User: The target is a Deleted in malignant brain tumors 1 protein-like sequence from Acipenser: MADTLNIRLANGKNNCSGRVEFYYKDQWEAGCGDYWDMRHAQVVCRELGCGYAVSAPVGARFGNRTAPYWRKGFHCSGEEQSLISCSVNDLTTCHKDASVICSVSGAAVPVRLVNGNSSCSGRVEFISIGVWGAVCGIDWDMNEAEVVCRELGCGSAVSALRGSHFGEGQGPVWQYRMECTGRESSLERCDSHQLVASFCSQKYSAGAVCSGTISF

The starting design is a 68-residue minibinder: QLPAERLRLLQQVKALMDQINDRANAEGQSPRTEALWKKLAKALKAVMDAPEVTEKHVEAFEEILREV

The predicted pose of the binder on its target:
């Protein structure tokens, strides 16, 4: 048996999603999300017997941490059987929490498409602070749509739509201009810039049409 | 910049943005409306990046509205 690192997933729906924490010196410490990606998430999900990685969120997706960051960083290929098998370096700083969502968890992805012809088309909504809200469509283009379609497992983006093409939602509109490269694994990983005042309303909501269909 | 002047200019920008959006949305998706949305985004970025909001910022939106 290989040595194991004491790992848990905190504040998720079950033991297969949540913030990555490590037991050290009689407490659970937060895993560092700087440079955290799907390769790390794959290894964590595999190690915990939680299937494959669905996403590798960084930040406060599963609540704010209450403990210091654990002082080790991992460099994984994604093929390791456990995090302890990845290359390890000491950390002096860390700015983001590391998280995983594994396929066994059943946890919802933080983005959805609503009011389209299928689950792979519609108005883009994102959940934050427990509330679904529209994503601002100002400066919304194919790069952002590509990220959304990939995150949802809906193939490639076919169209990026603006101006409430799929109707206006009832929730808030997140007052951020998204600036994705198109290569990010999730919308959360894109750069975002806060808008002046509440300039973006539901009439500007973003939409996407993806090429694929989710099969179960 | 005086707070009241900034608010007045931002309100004008918002009203123009709403008019541009309403007309572009009513026209529907096309290469033309994609170009209008890009112009709108650029004009808004100029407002967000500037230390003061000016009449030139408002004029940029007025020019976009005339194209719709």
């Amino acid at each position: 048996m290989a040595d194991t690192l004491n790992i848990r997933l905190a504040n998720g729906k079950n033991n297969c999603s949540g913030r990555v924490e490590f037991y050290y010196k009689d407490q659970w410490e937060a895993g560092c999300g700087d440079y955290w990606d799907m390769r790390h998430a794959q290894v964590v999900c595999r190690e915990l017997g939680c299937g494959y990685a669905v996403s590798a969120p960084v930040g406060a997706r599963f609540g704010n941490r209450t403990a210091p960051y654990w002082r080790k960083g991992f460099h994984c290929s994604g093929e390791e059987q456990s995090l302890i098998s990845c290359s390890v370096n000491d950390l002096t700083t860390c700015h983001k929490d590391a998280s995983v969502i594994c396929s066994v968890s059943g946890a919802a992805v933080p983005v959805r498409l609503v009011n389209g012809n299928s689950s792979c088309s519609g108005r883009v909504e994102f959940i934050s602070i427990g509330v679904w809200g529209a994503v601002c469509g100002i400066d919304w283009d194919m790069n952002e749509a590509e990220v959304v379609c990939r995150e949802l497992g809906c193939g490639s983006a076919v169209s990026a739509l603006r101006g409430s093409h799929f109707g206006e939602g009832q929730g808030p509109v997140w007052q951020y201009r998204m600036e994705c490269t198109g290569r990010e694994s999730s919308l959360e990983r894109c750069d975002s810039h806060q808008l002046v005042a509440s300039f973006c309303s539901q009439k500007y909501s973003a939409g996407a049409v993806c090429s694929g269909t989710i099969s179960f | 910049q005086l707070p009241a002047e900034r608010l007045r200019l931002l309100q004008q920008v918002k009203a123009l943005m709403d008019q541009i959006n309403d007309r572009a949305n009513a026209e529907g998706q096309s290469p033309r409306t994609e170009a209008l949305w890009k112009k709108l985004a650029k004009a808004l970025k100029a407002v967000m990046d500037a230390p003061e909001v000016t009449e030139k910022h408002v004029e940029a939106f007025e020019e976009i509205l005339r194209e719709v």

Where do they meet?

Expert: Binder helix 1 lies against the target's Phe199, in a loop, and Lys203 and Tyr204, in a helix. Binder helix 2 runs past the target's Ile138, Asp139, Arg162, Leu195 and Val196. Every structure and effect described here comes from computation, with nothing measured by experiment.

User: Do K14H, Q29F, W37F and A41S together strengthen or weaken the predicted complex?

Expert: They weaken it. Originally, binder Lys14 rests on target Phe199, Gln29 on Leu161, Trp37 on Arg162, Gly163 and Tyr204, and Ala41 on Asp139. The variant has no reliable pose, so its contacts cannot single out a cause. The start remains the working design.

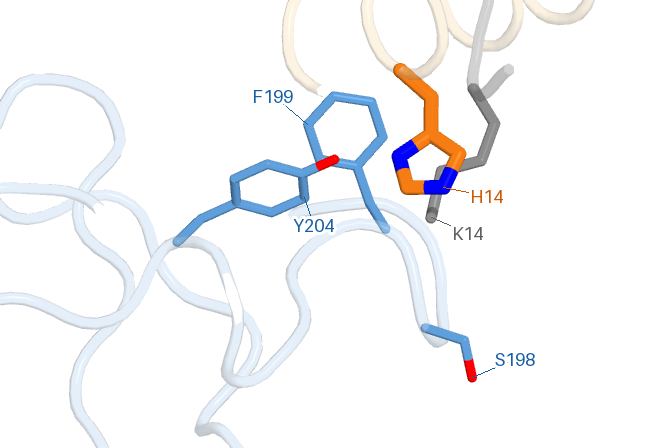
K14H near target Ser198, Phe199 and Tyr204, with the old side chain gray, the new one orange and the target's residues blue. The close-ups each come from a single predicted structure, whose polar contacts are dashed; some don't hold up in repeat predictions, and the text doesn't count them.

User: Can K14H alone out-bind the working design?

Expert: No, it is predicted to fall far short. The binder no longer docks convincingly. Lysine's long, flexible chain may lie along the target's Phe199 in a way that histidine's short, rigid ring cannot copy here.

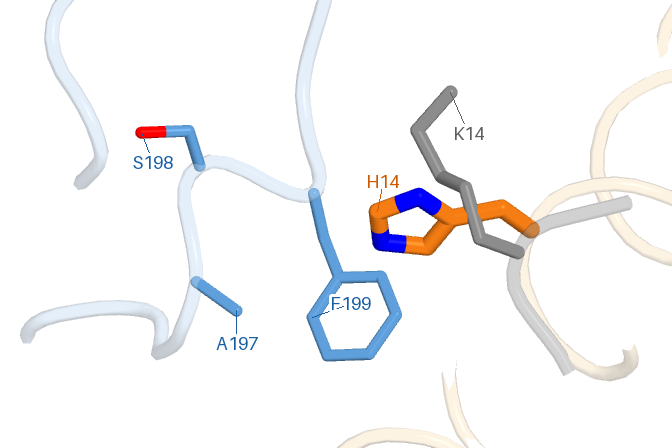
K14H beside target Ala197, Ser198 and Phe199.

User: Where does a variant with V13I and M48Q land?

Expert: Above the working design in predicted binding. Like the methionine, Gln48 in helix 2 sits against target Leu195 and Val196, but its amide adds hydrogen bonds to the backbone of Gln194 and Val196. Ile13 only grazes Phe199, where valine packed, while binder Met17 and Trp37 gain contact with target Ile138. The new hydrogen bonds are a plausible cause, though neither edit is tested alone. Both carry forward.

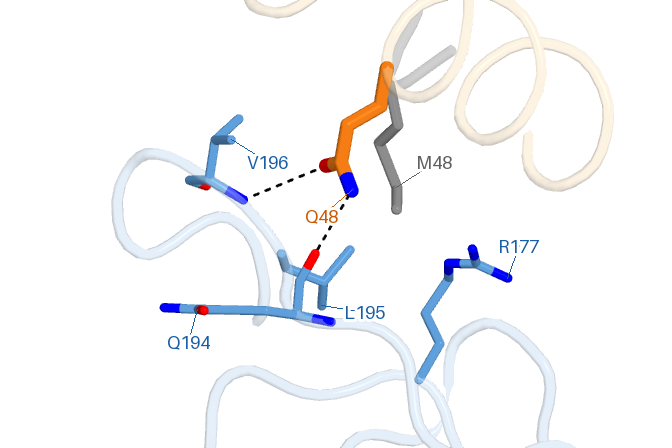
M48Q with target Arg177, Gln194, Leu195 and Val196.

User: Does E63Q hurt binding?

Expert: No, predicted binding is essentially unchanged. Position 63, in helix 3, makes no lasting target contact as either residue. A salt bridge from binder Asp49 to target Arg177 disappears at no evident cost. The working design keeps Glu63.

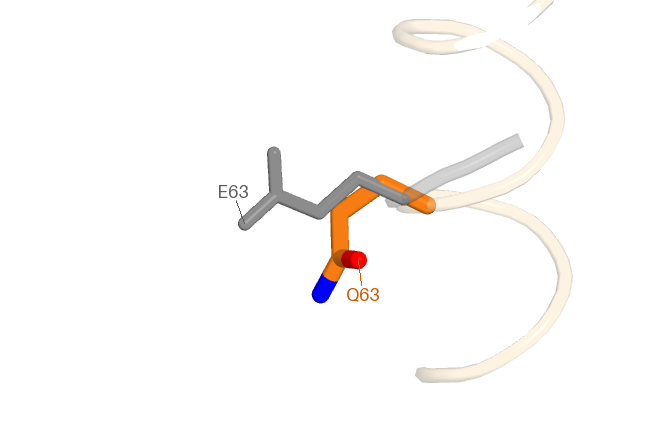
E63Q, with no target residue close enough to draw.

User: How do K14Q and E34F change affinity?

Expert: They are predicted to lower it sharply. In the working design, Lys14 lies on target Phe199 and hydrogen-bonds to its backbone and to Tyr204, while Glu34 in helix 2 forms a salt bridge with target Arg162. Glutamine is shorter than lysine, and phenylalanine cannot pair with a charge. Either could explain why no dependable pose emerges.

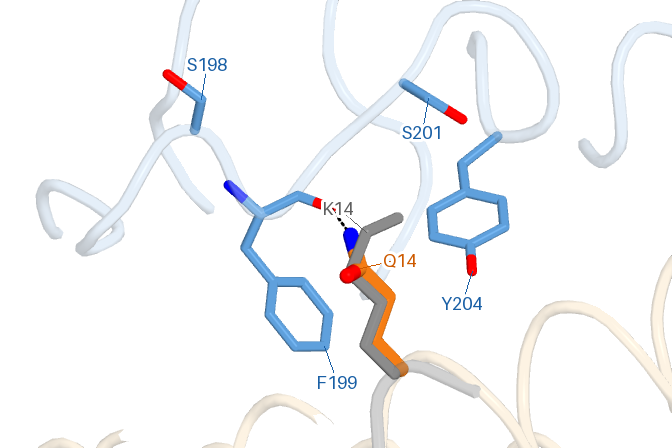
K14Q near target Ser198, Phe199, Ser201 and Tyr204.

User: Do N21Y and E34R strengthen or weaken the complex?

Expert: They weaken it in the prediction. Asn21 in helix 1 hydrogen-bonds to the target's Lys203 backbone and touches Tyr204. Tyr21 instead packs against Gly163 and Tyr204 and bonds to their backbones. Arg34 loses the salt bridge, bringing a positive charge where target Arg162 had a negative partner. Binder Met17 and Trp37 also let go of Ile138, and these losses may outweigh the tyrosine's contacts.

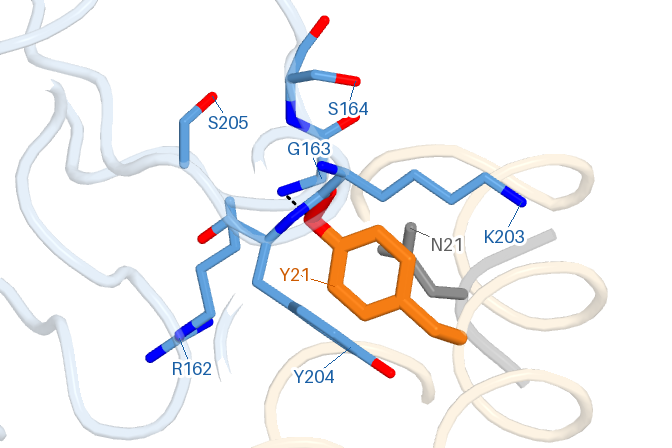
N21Y among target Arg162, Gly163, Ser164, Lys203 and Tyr204.

User: Can the L10W variant out-bind the working design?

Expert: No, it is expected to fall short. Leu10 in helix 1 touches target Phe199, and tryptophan reaches Val196 and Ala197 as well. However, binder Met17 loses its contact with Ile138, Trp37 its hydrogen bond there, and Lys45 its salt bridge to Glu179. The bulky ring may shift the whole binder, so touching more locally need not help.

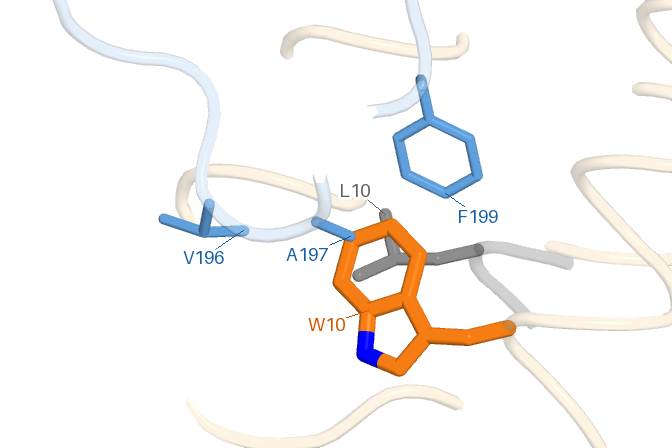
L10W against target Val196, Ala197 and Phe199.

User: Where does the combination of L10E, W37E, A41V and D49E land?

Expert: Far below the working design, by prediction. No credible pose is found. Binder Leu10 had covered target Phe199, and Trp37 had spanned Ile138, Arg162 and Tyr204, so glutamates probably put charge where nonpolar surface is needed. The changes at Ala41, near target Asp139, and Asp49, paired with Arg177, are milder but cannot be cleared.

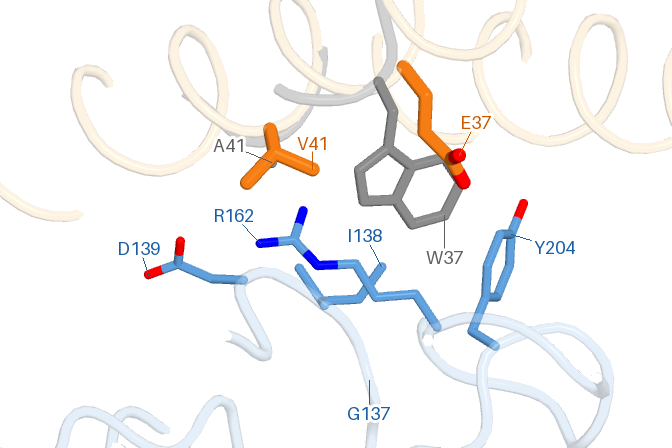
W37E and A41V near target Ile138, Asp139, Arg162 and Tyr204.

User: Do K14M, N21W, N25L and D49Y hurt binding?

Expert: Yes, they hurt predicted binding badly. The variant finds no settled position on the target. It gives up the side chains through which binder Lys14 bonds to Phe199 and Tyr204, Asn21 to Lys203 and Asp49 to Arg177, along with Asn25, which brushes Ser164. Losing so much polar chemistry may be the problem, as may tryptophan's bulk.

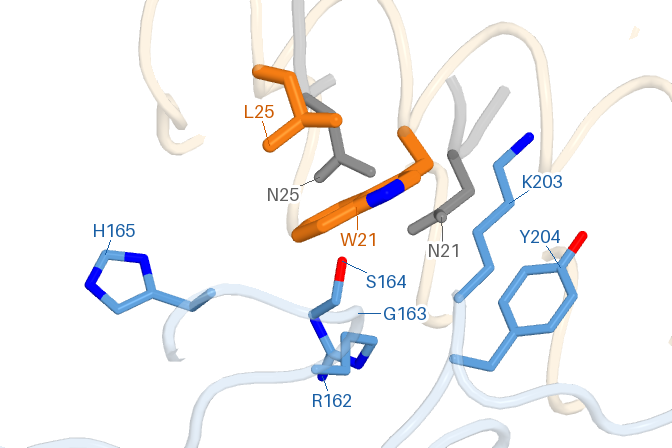
N21W and N25L near target Gly163, Ser164, Lys203 and Tyr204.

User: How does N21G change affinity?

Expert: It probably leaves it unchanged. Glycine loses the asparagine's contacts with target Lys203 and Tyr204. One helical turn away, though, binder Asn25 now meets Gly163 and hydrogen-bonds to the backbone of Ser164 and Lys203, which may compensate. Asn21 looks dispensable, but stays in the working design.

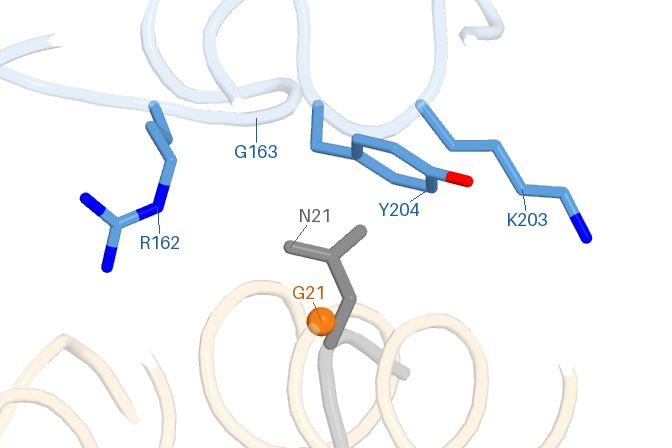
N21G beside target Arg162, Gly163, Lys203 and Tyr204.

User: Do N25H and E34G strengthen or weaken the complex?

Expert: They greatly weaken the modelled complex. Its pose becomes uncertain. Binder Asn25 had only skimmed target Ser164 and Lys203, and histidine may fit poorly there. Gly34 removes the charge that pairs with Arg162, and glycine also tends to destabilize helices. The effects cannot be separated.

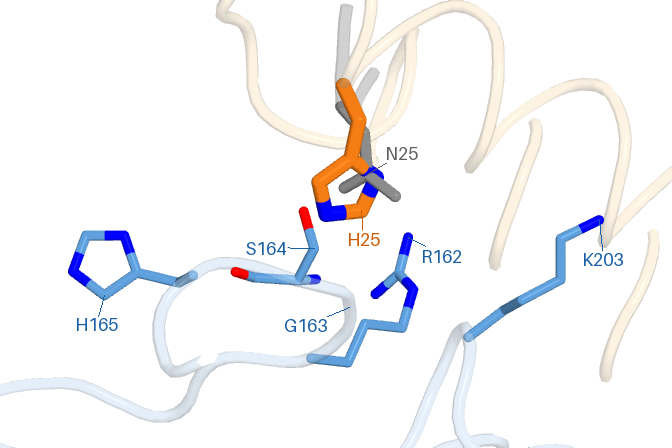
N25H near target Gly163, Ser164, His165 and Lys203, with the variant laid onto the earlier design's pose.

User: Can a variant with N21V, S30T, L36I and L44V out-bind the working design?

Expert: Yes, it is predicted to. Val21 trades asparagine's hydrogen bond for packing against target Lys203 and Tyr204, and binder Asn25 gains a bond to the Ser164 backbone. Val44 in helix 2 keeps leucine's contact with Phe199 but no longer reaches Ile138. Positions 30, in a loop, and 36, in helix 2, stay off the target. Compact nonpolar side chains may let the helices sit more snugly, but the credit belongs to the group, and all are kept.

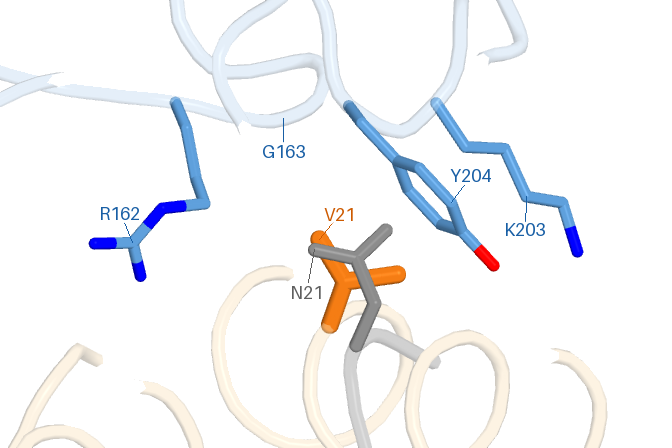
N21V with target Arg162, Gly163, Lys203 and Tyr204.

User: Where does K14H land on this background?

Expert: Below the working design in predicted binding. This time there is a pose: His14 touches target Phe199 and Tyr204 and bonds to the Phe199 backbone. Lysine's side-chain hydrogen bond to Tyr204 is gone, as is binder Gln48's bond to Val196. Histidine falls behind on both backgrounds, which suggests that lysine's reach or charge matters.

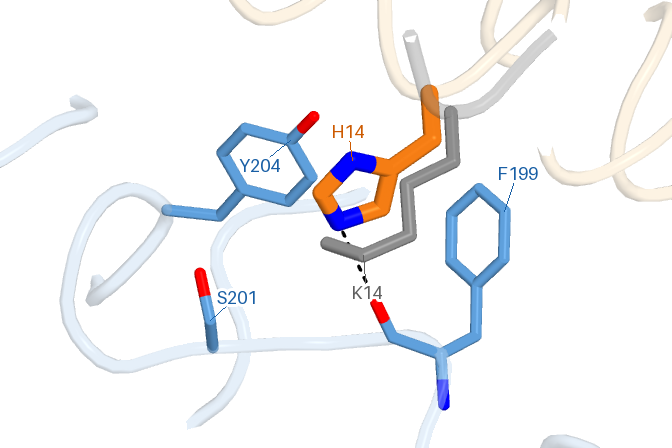
K14H beside target Phe199, Ser201 and Tyr204.

User: Do V21L, W37L, A41D and V44M hurt binding?

Expert: Yes, the predicted damage is large. Leu21 keeps valine's partners, Met44 reaches target Ile138, and Asp41 gains a salt bridge with Arg162, though it sits against the like-charged Asp139. Leu37 retains only a backbone hydrogen bond to Arg162, losing tryptophan's packing on Ile138, Arg162 and Tyr204. Binder Met17 also leaves Phe199. The missing ring is a likely contributor, though it is not isolated.

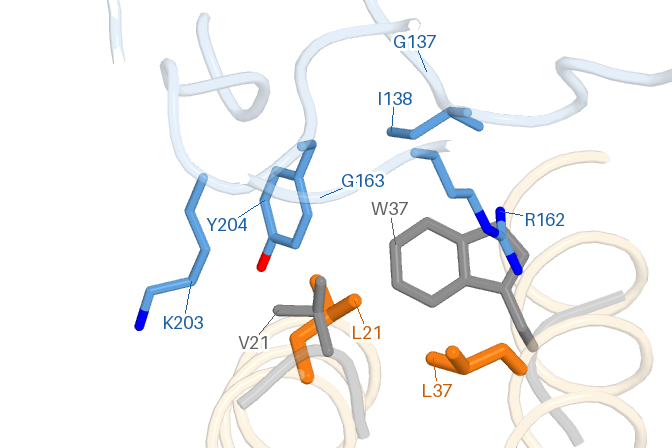
V21L and W37L near target Ile138, Arg162, Lys203 and Tyr204.

User: How does R32H change affinity?

Expert: It is predicted to raise it greatly. Neither arginine nor histidine at this helix 2 position holds a target contact. Elsewhere, binder Ile13 settles on Phe199, Asp18 packs against Lys203, and the Met17 backbone bonds to Tyr204, while Lys14 loses its bonds to that tyrosine. The effect appears indirect, and these contacts do not explain its size. His32 joins the working design.

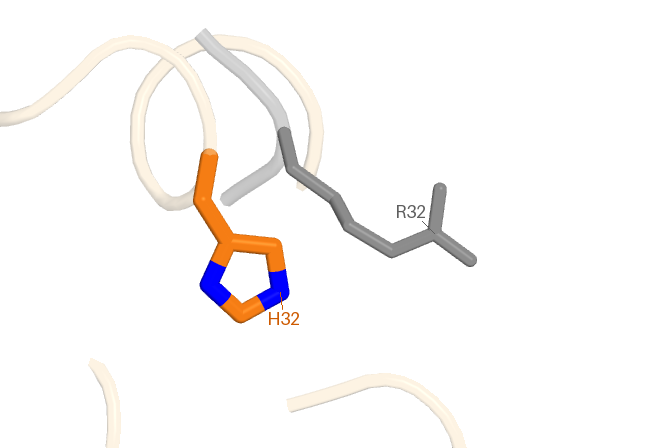
R32H, with no target residue near enough to be shown.

User: Do L10M and V21I strengthen or weaken the complex?

Expert: They are computed to weaken it severely. Met10 still touches target Phe199, and Ile21 still touches Lys203 and Tyr204. Between them, however, binder Ile13 and Lys14 lose their hold on Phe199, while Leu40 and Val47 pick up contacts with Tyr204 and Phe199. Even conservative substitutions seem able to change how helix 1 sits.

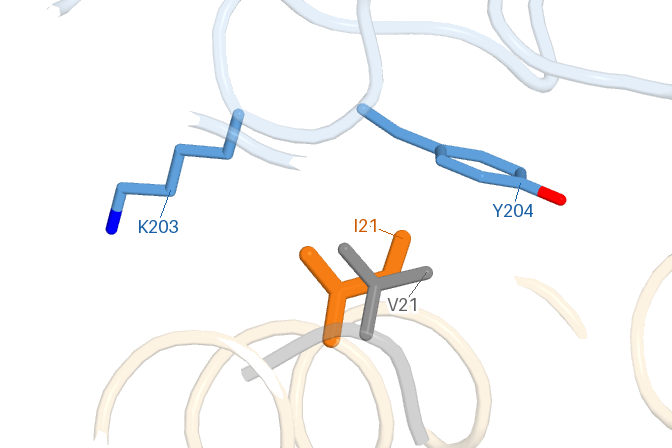
V21I against target Lys203 and Tyr204.

User: Can a variant with K14A, D22Q, E34W and W37R out-bind the working design?

Expert: No, it is expected to fall far short. No trustworthy pose remains. The edits remove binder Lys14's reach to Phe199, the salt bridges from Asp22 to Lys203 and Glu34 to Arg162, and Trp37's ring. Arg37 also brings a positive charge toward target Arg162. Any of these could contribute.

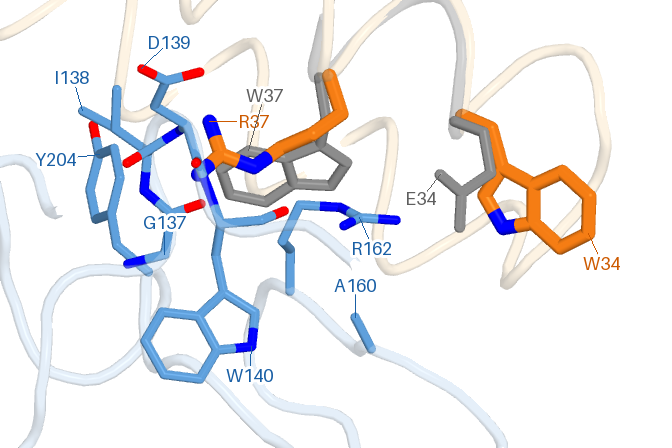
W37R and E34W near target Ile138, Asp139, Arg162 and Tyr204, with the variant placed on the earlier design's pose.

User: Where does a variant with R6M and V47A land?

Expert: Far below the working design in the prediction. Arg6 in helix 1 and Val47 in helix 2 only graze target Val196. Methionine does the same, and alanine loses touch. Farther off, binder Lys14 loses its hydrogen bond to Phe199, and Met17 its bond to Tyr204. The small local changes hardly explain the drop, so the edits may disturb the binder's own packing.

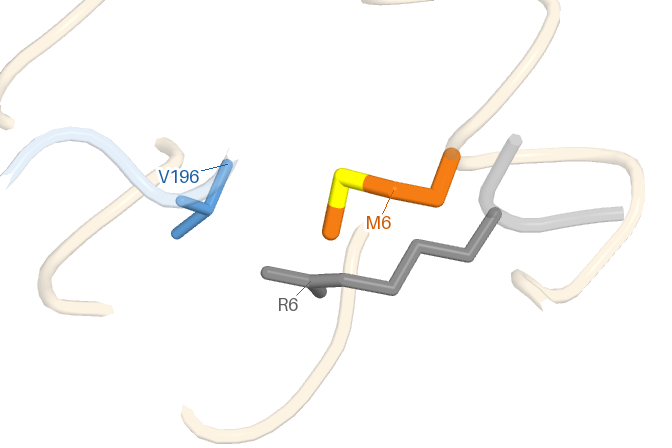
R6M near target Val196, with the old binder laid onto the new pose.

User: Which design is best overall?

Expert: The one carrying V13I, N21V, S30T, R32H, L36I, L44V and M48Q. It is predicted to bind far better than the start, with a confidently modelled interface.

Its sequence is: QLPAERLRLLQQIKALMDQIVDRANAEGQTPHTEAIWKKLAKAVKAVQDAPEVTEKHVEAFEEILREV

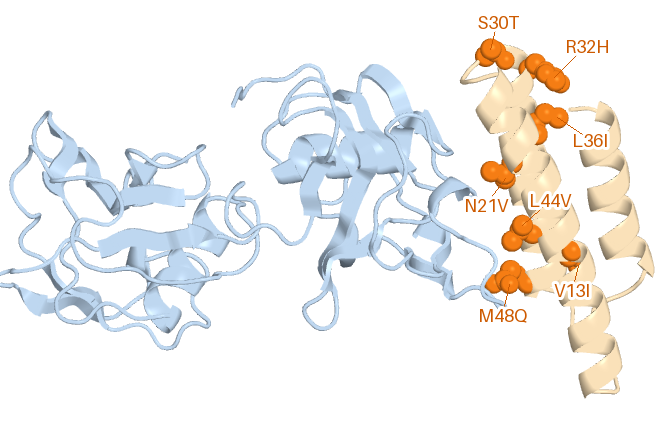
The whole final complex, with the target pale blue, the binder pale orange and side chains that differ from the start as orange spheres.

User: What does this target want from a binder?

Expert: The predictions favor nonpolar cover for target Phe199, supplied by binder Leu10, Ile13, Met17 and Val44, with Lys14 lying along it and bonding to its backbone. Target Tyr204 is met by Met17, the hydrogen-bonding Asp18, a compact Val21 and the broad ring of Trp37, which also covers Arg162 and Gly163.

Around that core, they favor acids at binder positions 22 and 34, facing target Lys203 and Arg162, and amides at 25 and 48 that bond to target backbone. Much of this rests on grouped edits. His32 is favored on its own, despite lying outside the interface.

They argue most directly against histidine at 14 and tryptophan at 10. Replacing Glu34 or Trp37, or going larger than valine at 21, also accompanies weaker predicted binding each time, though always alongside other edits.